# Antibody substitutions at the surface of a Streptomyces carrier domain

The target was a carrier domain-containing protein from Streptomyces, possibly represented here by a single domain. The site comprised a helical surface around Leu39, Ile42 and Arg43 and the adjoining Gly35–Ser37 loop.

Target sequence: MESEVEAVAARVVGIVGEVLGERDVPVGEHFQDLGGSSLQAIRICARVRKELGVKAAPEALFESDTVGEFSAALARAVDRA

The binder was an antibody Fv with heavy (HC) and light (LC) chains, each numbered sequentially. Residues without a chain label belong to the target.

Starting binder: VH: EVQLVESGGGLVQPGRSLRLSCAASGFTFSGYLMHWVRQAPGKGLEWVSGIFPEENYAGYADSVKGRFTISRDNAKNSLYLQMNSLRAEDTALYYCAKIYDIYDPNDTPEDVWGQGTMVTVSS VL: DIQMTQSPSSVSASVGDRVTITCRATQGVRYGVAWYQQKPGKAPKLLIYAASNLQSGVPSRFSGSGSGTDFTLTISSLQPEDFATYYCQQEYFIPLTFGGGTKVEIK

Folding the sequences together gives this model.
Amino acid sequence: MESEVEAVAARVVGIVGEVLGERDVPVGEHFQDLGGSSLQAIRICARVRKELGVKAAPEALFESDTVGEFSAALARAVDRA
Amino acid sequence: EVQLVESGGGLVQPGRSLRLSCAASGFTFSGYLMHWVRQAPGKGLEWVSGIFPEENYAGYADSVKGRFTISRDNAKNSLYLQMNSLRAEDTALYYCAKIYDIYDPNDTPEDVWGQGTMVTVSS
Amino acid sequence: DIQMTQSPSSVSASVGDRVTITCRATQGVRYGVAWYQQKPGKAPKLLIYAASNLQSGVPSRFSGSGSGTDFTLTISSLQPEDFATYYCQQEYFIPLTFGGGTKVEIK
């Protein structure tokens, strides 16, 4: 169960990286500090919903202290879906 | 070839509603973020609203939020703007546009703009 | 919302002059700025995207620079066909926002 949550969180980070064009996203960084735009946040959330079945609000990327926190929160939500 | 054609403008009284349409041709409409941009007579450009192709995520300028609704029909290559509770300050030429999205790797650096449809809100 | 403050609001210049138009965002928009040219009765035409990239078909006398909050459009040698109004536009945040415009008049 923990490894499944960790795998989902890693996939969310992967989606963030694919949208930002970053191979290795520093998960301890804030999304905006990585150059993330509102348009990219919307695209990330659309990808997350399509691949993982969880609805995420784009503002959550900006409200989370780090990409890692955003990703972990979504991974726990997928565990319920 | 590549074309956006707006329609549905006209003269309406304050408080009334109007629906704008935009017909797209010559490009893959369903793949792009689409926009409405307006320009009051003698004034500058104002972004009104935009709608993403997937999930119908939409954004609105504060001046129209709660009164206007953007929508799209990808099967008909059409973009719409439902304008309710119209005010005199909504008087403008309304453009339909595909604006180059530098954050979309599938987009190319080209804009497509229509000729605009005029909306006049007056007693 | 991000306001884009564009200056000057108008400029009158001679053919051959260098014209500089500035745009300031109320918070950082990185390189997410485009510049548009609009002639009377016409839709806007994209000149510059991502702050400094010249759109295909746009004469090389047009250039863009800047990042973050401060952006500049430069016309290195003004030509008669450059009579138009110019707008900056940010696309880093939703809602997208335009500057107030700069009307360039040829003496």

All structures and outcomes were computed, and none was measured experimentally. Each candidate was compared with the parent sequence, the best design at that point.

## The central helix and the glycine loop

The first candidate combined HC p.Phe52Met with LC p.Arg30Tyr. HC Phe52 had rested on Leu39, Ile42 and Arg43, while LC Arg30 had touched Gly35 and hydrogen-bonded to the Gln32 backbone. The pair was predicted to impair binding. No reliable pose emerged, and neither substitution could be blamed individually.

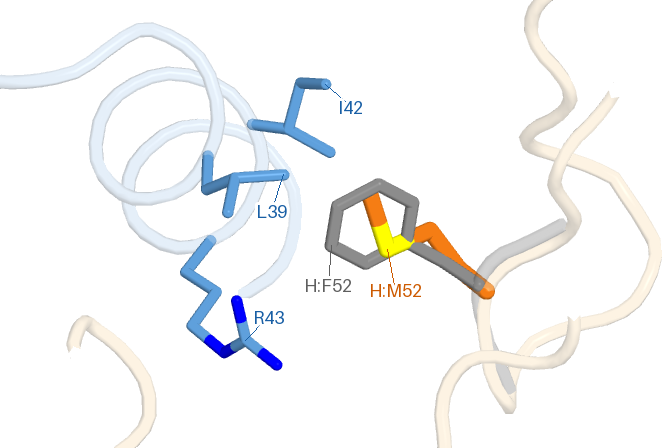
HC p.Phe52Met, overlaid on the parent pose near Leu39, Ile42 and Arg43, with the old side chain gray, the new one orange and target residues blue. Here and below, any dashes link polar atoms that lie close in one sampled model; the text goes by what most predictions agree on, which may be fewer bonds.

HC p.Asp101Gly/p.Tyr103Phe altered a salt-bridge partner of Arg43 and a ring lying against Ser37, Leu39 and Gln40. The result was a predicted loss. The pose was uncertain, but glycine cannot pair with arginine, which may have contributed.

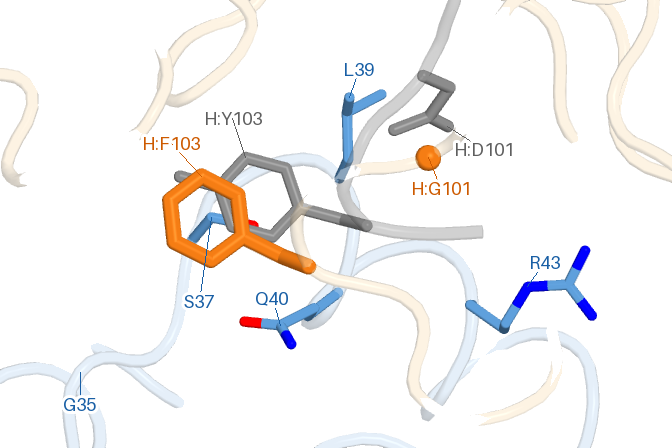
HC p.Asp101Gly/p.Tyr103Phe near Ser37, Leu39, Gln40 and Arg43.

HC p.Phe52Met was next paired with LC p.Tyr92Arg. Like HC Phe52 on the helix, LC Tyr92 had lain against the target, covering Gly35–Ser37 and hydrogen-bonding to the backbones of Gly35, Gly36 and Ser38. This candidate was predicted to impair binding. It could not be placed reliably, perhaps because flexible chains had replaced two rigid rings.

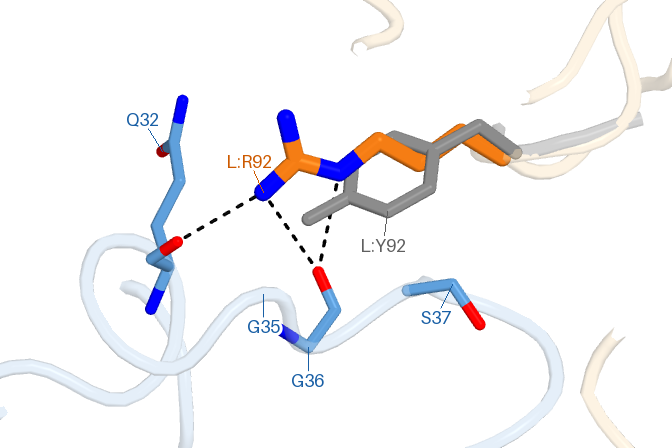
LC p.Tyr92Arg beside Gln32 and Gly35–Ser37.

HC p.Asp101Gln with LC p.Phe93Trp neutralized the acid facing Arg43 and enlarged a ring that had only grazed Gln32 and Ser38. A predicted loss followed. Without a dependable pose, the missing charge and the added bulk both remained possible causes.

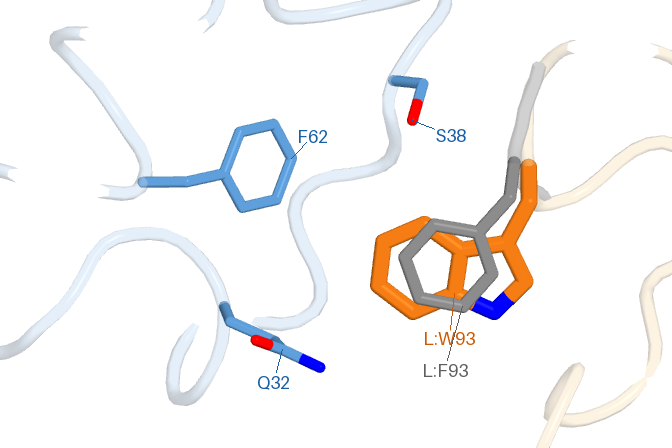
LC p.Phe93Trp near Gln32, Ser38 and Phe62.

Another candidate carried HC p.Glu55Asp and LC p.Glu91Gln/p.Tyr92His. HC Glu55 had formed a salt bridge with Arg49, LC Glu91 had brushed Leu39, and LC Tyr92 had covered the glycine loop. The combination gave a large predicted gain and became the parent sequence.

HC Asp55 packed against Ala46 without the salt bridge, and LC Gln91 still only brushed Leu39. LC His92 kept the Ser37 contact and the backbone bonds to Gly36 and Ser38, while HC Tyr57 acquired a hydrogen bond to Glu59. Removing a charge near the hydrophobic Leu39 may have helped, although no substitution was isolated.

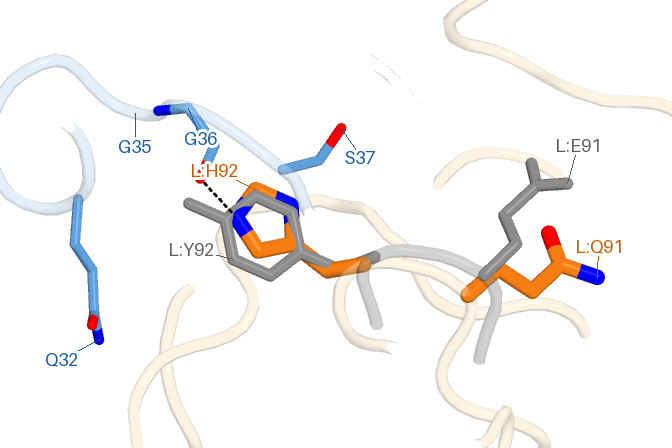
LC p.Glu91Gln/p.Tyr92His beside Gln32 and Gly35–Ser37.

HC p.Tyr103Phe was then combined with LC p.Arg30Pro. The tyrosine had contacted Ser37, Leu39 and Gln40, and the arginine had by now been bonding to the Gly35 backbone. Binding was predicted to be greatly impaired. HC Phe103 kept the same neighbors, but LC Pro30 scarcely reached Gly35, whose backbone bonded to LC His92 instead. Proline's rigidity and lack of a hydrogen-bond donor, or the missing tyrosine hydroxyl, could have been responsible.

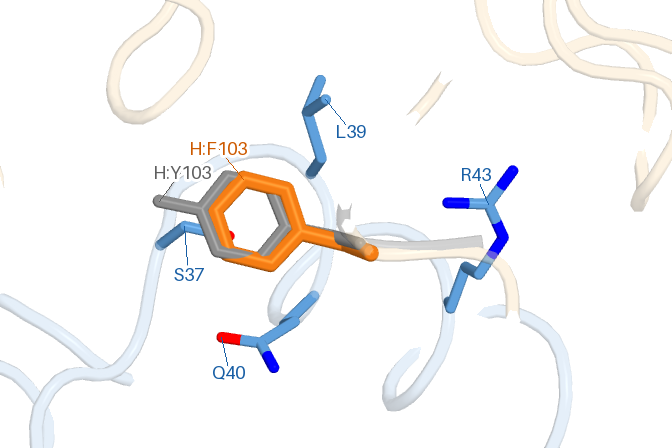
HC p.Tyr103Phe near Ser37, Leu39, Gln40 and Arg43.

## The surface around Leu39 and Ile42

HC p.Asp101Glu/p.Tyr103Ser lengthened the acid contacting Leu39 and Arg43 and removed the ring over Ser37, Leu39 and Gln40. The predicted loss was large. HC Glu101 preserved both contacts, including the salt bridge, whereas HC Ser103 reached only Gln40. Reduced coverage of the helix was therefore the likelier cause.

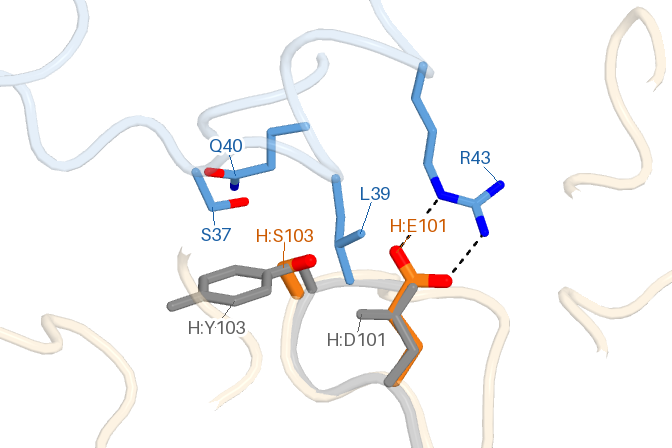
HC p.Asp101Glu/p.Tyr103Ser near Ser37, Leu39, Gln40 and Arg43.

HC p.Phe52Leu/p.Glu54Tyr/p.Tyr103Asn replaced both rings flanking Leu39, along with a glutamate that had formed a salt bridge to Arg43. Together these were predicted to impair binding severely. The pose was unresolved, and lost aromatic packing could not be distinguished from lost charge pairing.

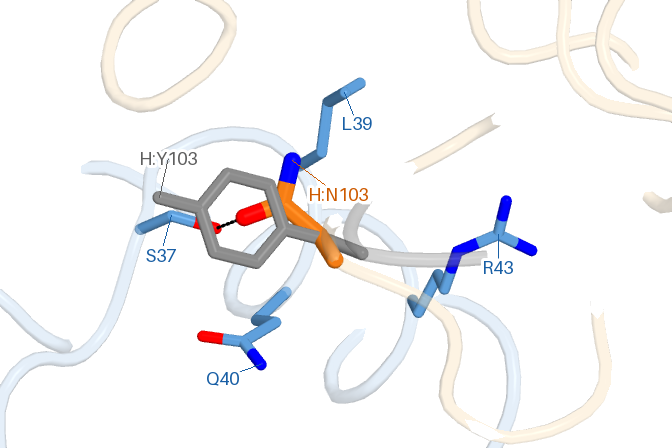
HC p.Tyr103Asn near Ser37, Leu39, Gln40 and Arg43.

HC p.Phe52Asp/p.Tyr103Ser exchanged the same two rings on Leu39 for small polar residues. A large predicted loss resulted. The binder shifted, leaving HC Asp52 in marginal contact with Ile42 and Ala46, and HC Ser103 against Gln40 alone. A new HC Glu54 salt bridge to Lys50 and closer LC Gln91 packing on Leu39 apparently could not replace the rings.

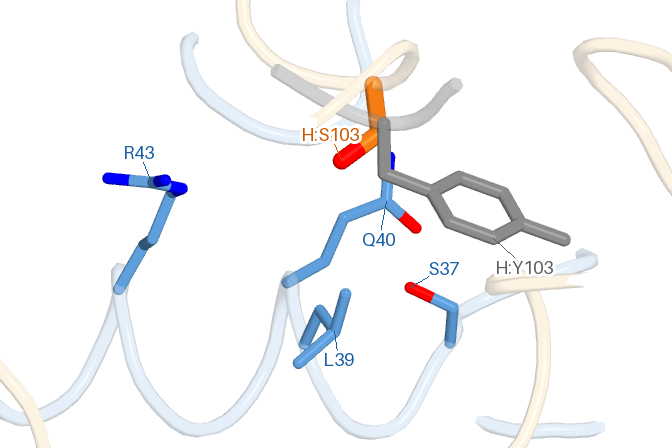
HC p.Tyr103Ser near Ser37, Leu39, Gln40 and Arg43.

The next candidate joined HC p.Tyr57Ile to LC p.Ile94Val. HC Tyr57 had contacted Ile42 and Pro58 and bonded to Glu59, while LC Ile94 had touched Ser38 and Leu39. Predicted binding suffered a large loss. No trustworthy pose was obtained, but both replacements were smaller, and an isoleucine side chain could not have bonded to Glu59.

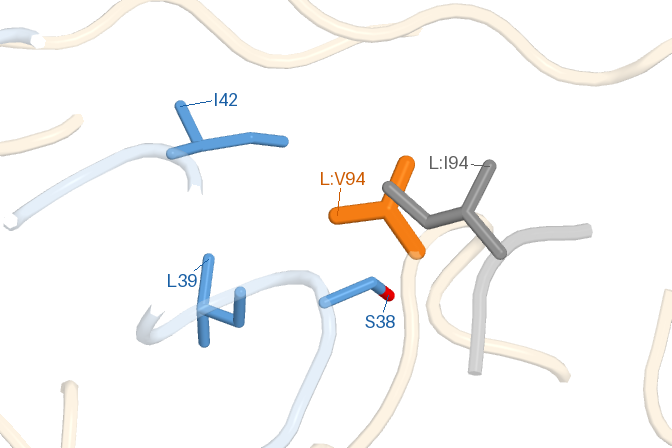
LC p.Ile94Val near Ser38, Leu39 and Ile42.

## The light-chain side of the interface

HC p.Leu33Asn with LC p.Arg30Tyr changed a leucine packed against Leu39 and the arginine bonded to the Gly35 backbone. The pair was predicted to improve binding and was carried forward.

LC Tyr30 lay against Gly35 and bonded to the backbones of Gln32 and Asp33, and LC His92 gained contact with Gly36. HC Asn33 only grazed Leu39, and HC Phe52 lost contact with Arg43. Better engagement of the target backbone may explain the gain. However, the same tyrosine had accompanied a predicted loss in the first candidate, so any benefit probably depended on the other residues present.

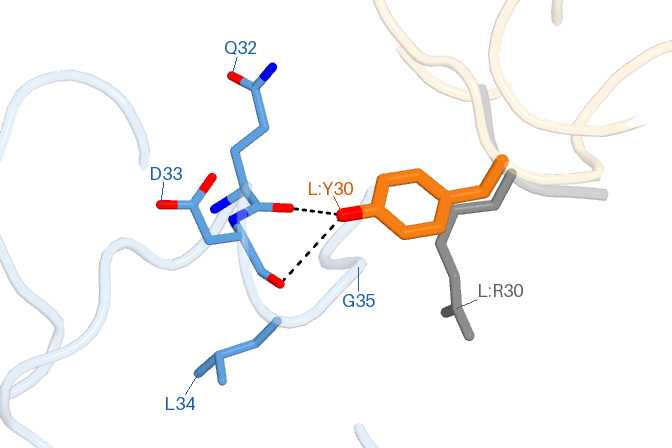
LC p.Arg30Tyr beside Gln32, Asp33, Leu34 and Gly35.

LC p.Tyr30Leu/p.Gln91Met/p.Phe93Asn altered that tyrosine, the glutamine near Leu39, and a ring now packed against Gln32 and Phe62. This candidate showed a large predicted loss. LC Leu30 retained Gly35 but neither backbone bond, LC Met91 remained peripheral, and LC His92 no longer packed on Gly36. LC Asn93 bonded to Ser38, which seemingly did not offset the removal of two aromatic residues.

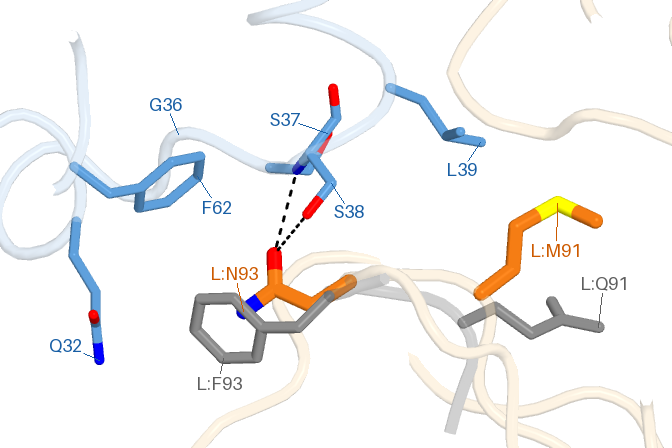
LC p.Gln91Met/p.Phe93Asn near Gln32, Ser38, Leu39 and Phe62.

In LC p.Ile94Leu/p.Leu96Phe, the isoleucine had touched Ser38 and Leu39, whereas the leucine had made no consistent target contact. A predicted gain made this candidate the parent sequence. LC Leu94 kept its packing and backbone hydrogen bond with Ser38, LC Phe96 took over the Leu39 contact, and HC Glu54 reached Ile42. The larger ring plausibly filled space beside Leu39, though it was not examined alone.

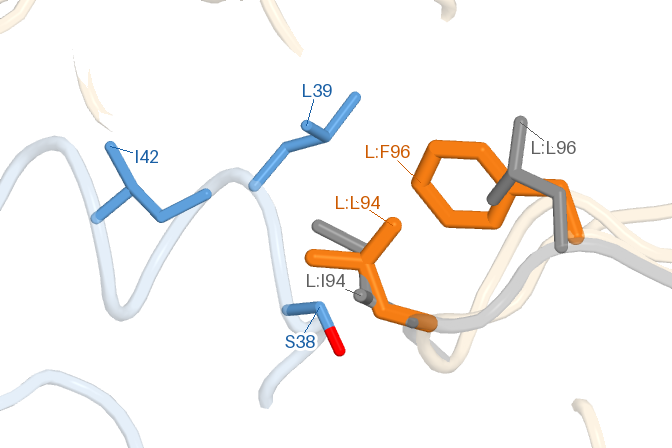
LC p.Ile94Leu/p.Leu96Phe near Ser38, Leu39 and Ile42.

LC p.Phe93Val/p.Leu94Val shortened the residues contacting Gln32 and Phe62, and Ser38, respectively. The change was predicted to impair binding substantially. LC Val94 preserved the Ser38 contacts, but LC Val93 scarcely reached its neighbors, and LC Tyr30 lost its bond to Gln32. Valine was probably too short to span Gln32 and Phe62.

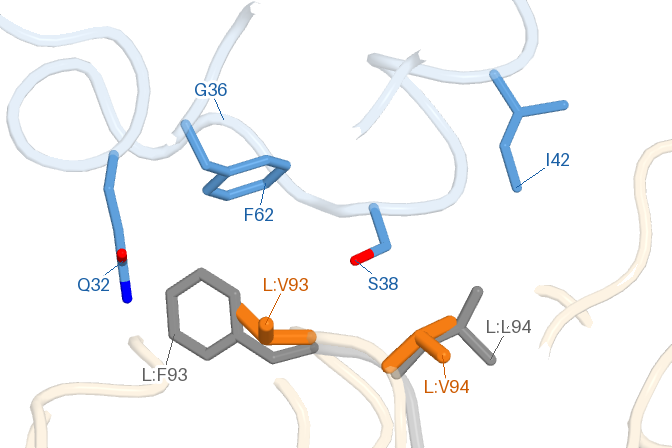
LC p.Phe93Val/p.Leu94Val near Gln32, Ser38 and Phe62.

LC p.His92Leu/p.Leu94Ser replaced the histidine engaging Gly36–Ser38 and the leucine against Ser38. The outcome was a large predicted loss. The pose could not be established, although a polar ring and a hydrophobic side chain may both have been needed to seat CDR-L3.

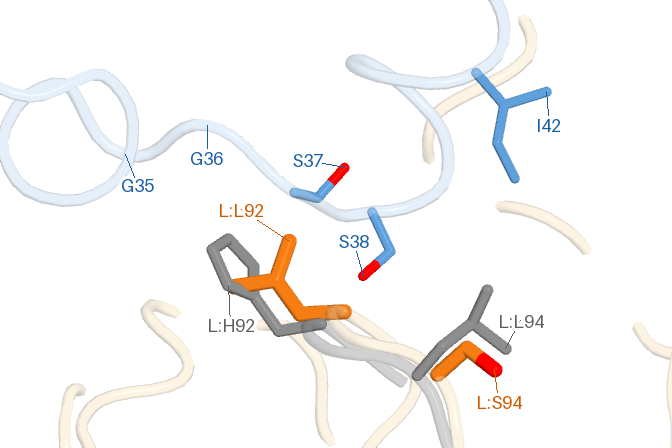
LC p.His92Leu/p.Leu94Ser overlaid on the parent pose beside Gly35–Ser38 and Ile42.

## The complete interface

The best design carried HC p.Leu33Asn/p.Glu55Asp and LC p.Arg30Tyr/p.Glu91Gln/p.Tyr92His/p.Ile94Leu/p.Leu96Phe. It had a confidently modelled interface and a large predicted gain over the starting binder.

Final binder: VH: EVQLVESGGGLVQPGRSLRLSCAASGFTFSGYNMHWVRQAPGKGLEWVSGIFPEDNYAGYADSVKGRFTISRDNAKNSLYLQMNSLRAEDTALYYCAKIYDIYDPNDTPEDVWGQGTMVTVSS VL: DIQMTQSPSSVSASVGDRVTITCRATQGVYYGVAWYQQKPGKAPKLLIYAASNLQSGVPSRFSGSGSGTDFTLTISSLQPEDFATYYCQQQHFLPFTFGGGTKVEIK

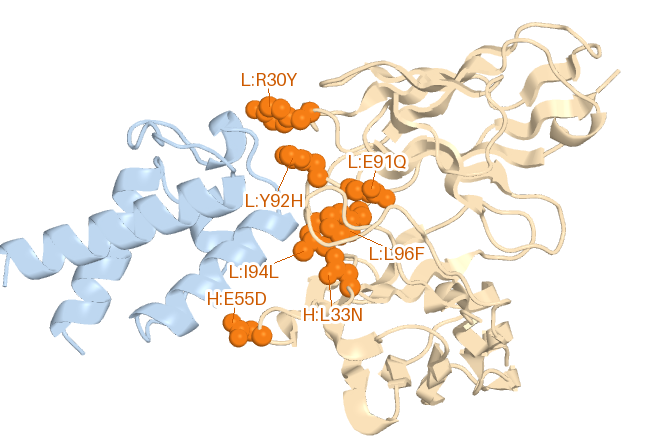
The final complex, with the target pale blue, the binder pale orange and side chains differing from the start as orange spheres.

Because substitutions always came in groups, preferences at single positions remained inferences. The predictions favored aromatic packing around Leu39 from HC Phe52, HC Tyr103 and LC Phe96, with the acidic HC Asp101 paired to Arg43. HC Tyr57 supplied a ring for Ile42 and Pro58 and a hydroxyl for Glu59. Along Gln32–Ser38, the favored residues were rings able to bond to the target backbone, LC Tyr30 and LC His92. LC Phe93 spanned Gln32 and Phe62, and the hydrophobic LC Leu94 lay against Ser38.

The predictions disfavored combinations that replaced these rings with small or flexible residues, neutralized HC Asp101, shortened LC Leu94 or put proline at LC position 30. The Arg49 salt bridge appeared dispensable, and new polar contacts did not rescue candidates that had given up aromatic packing.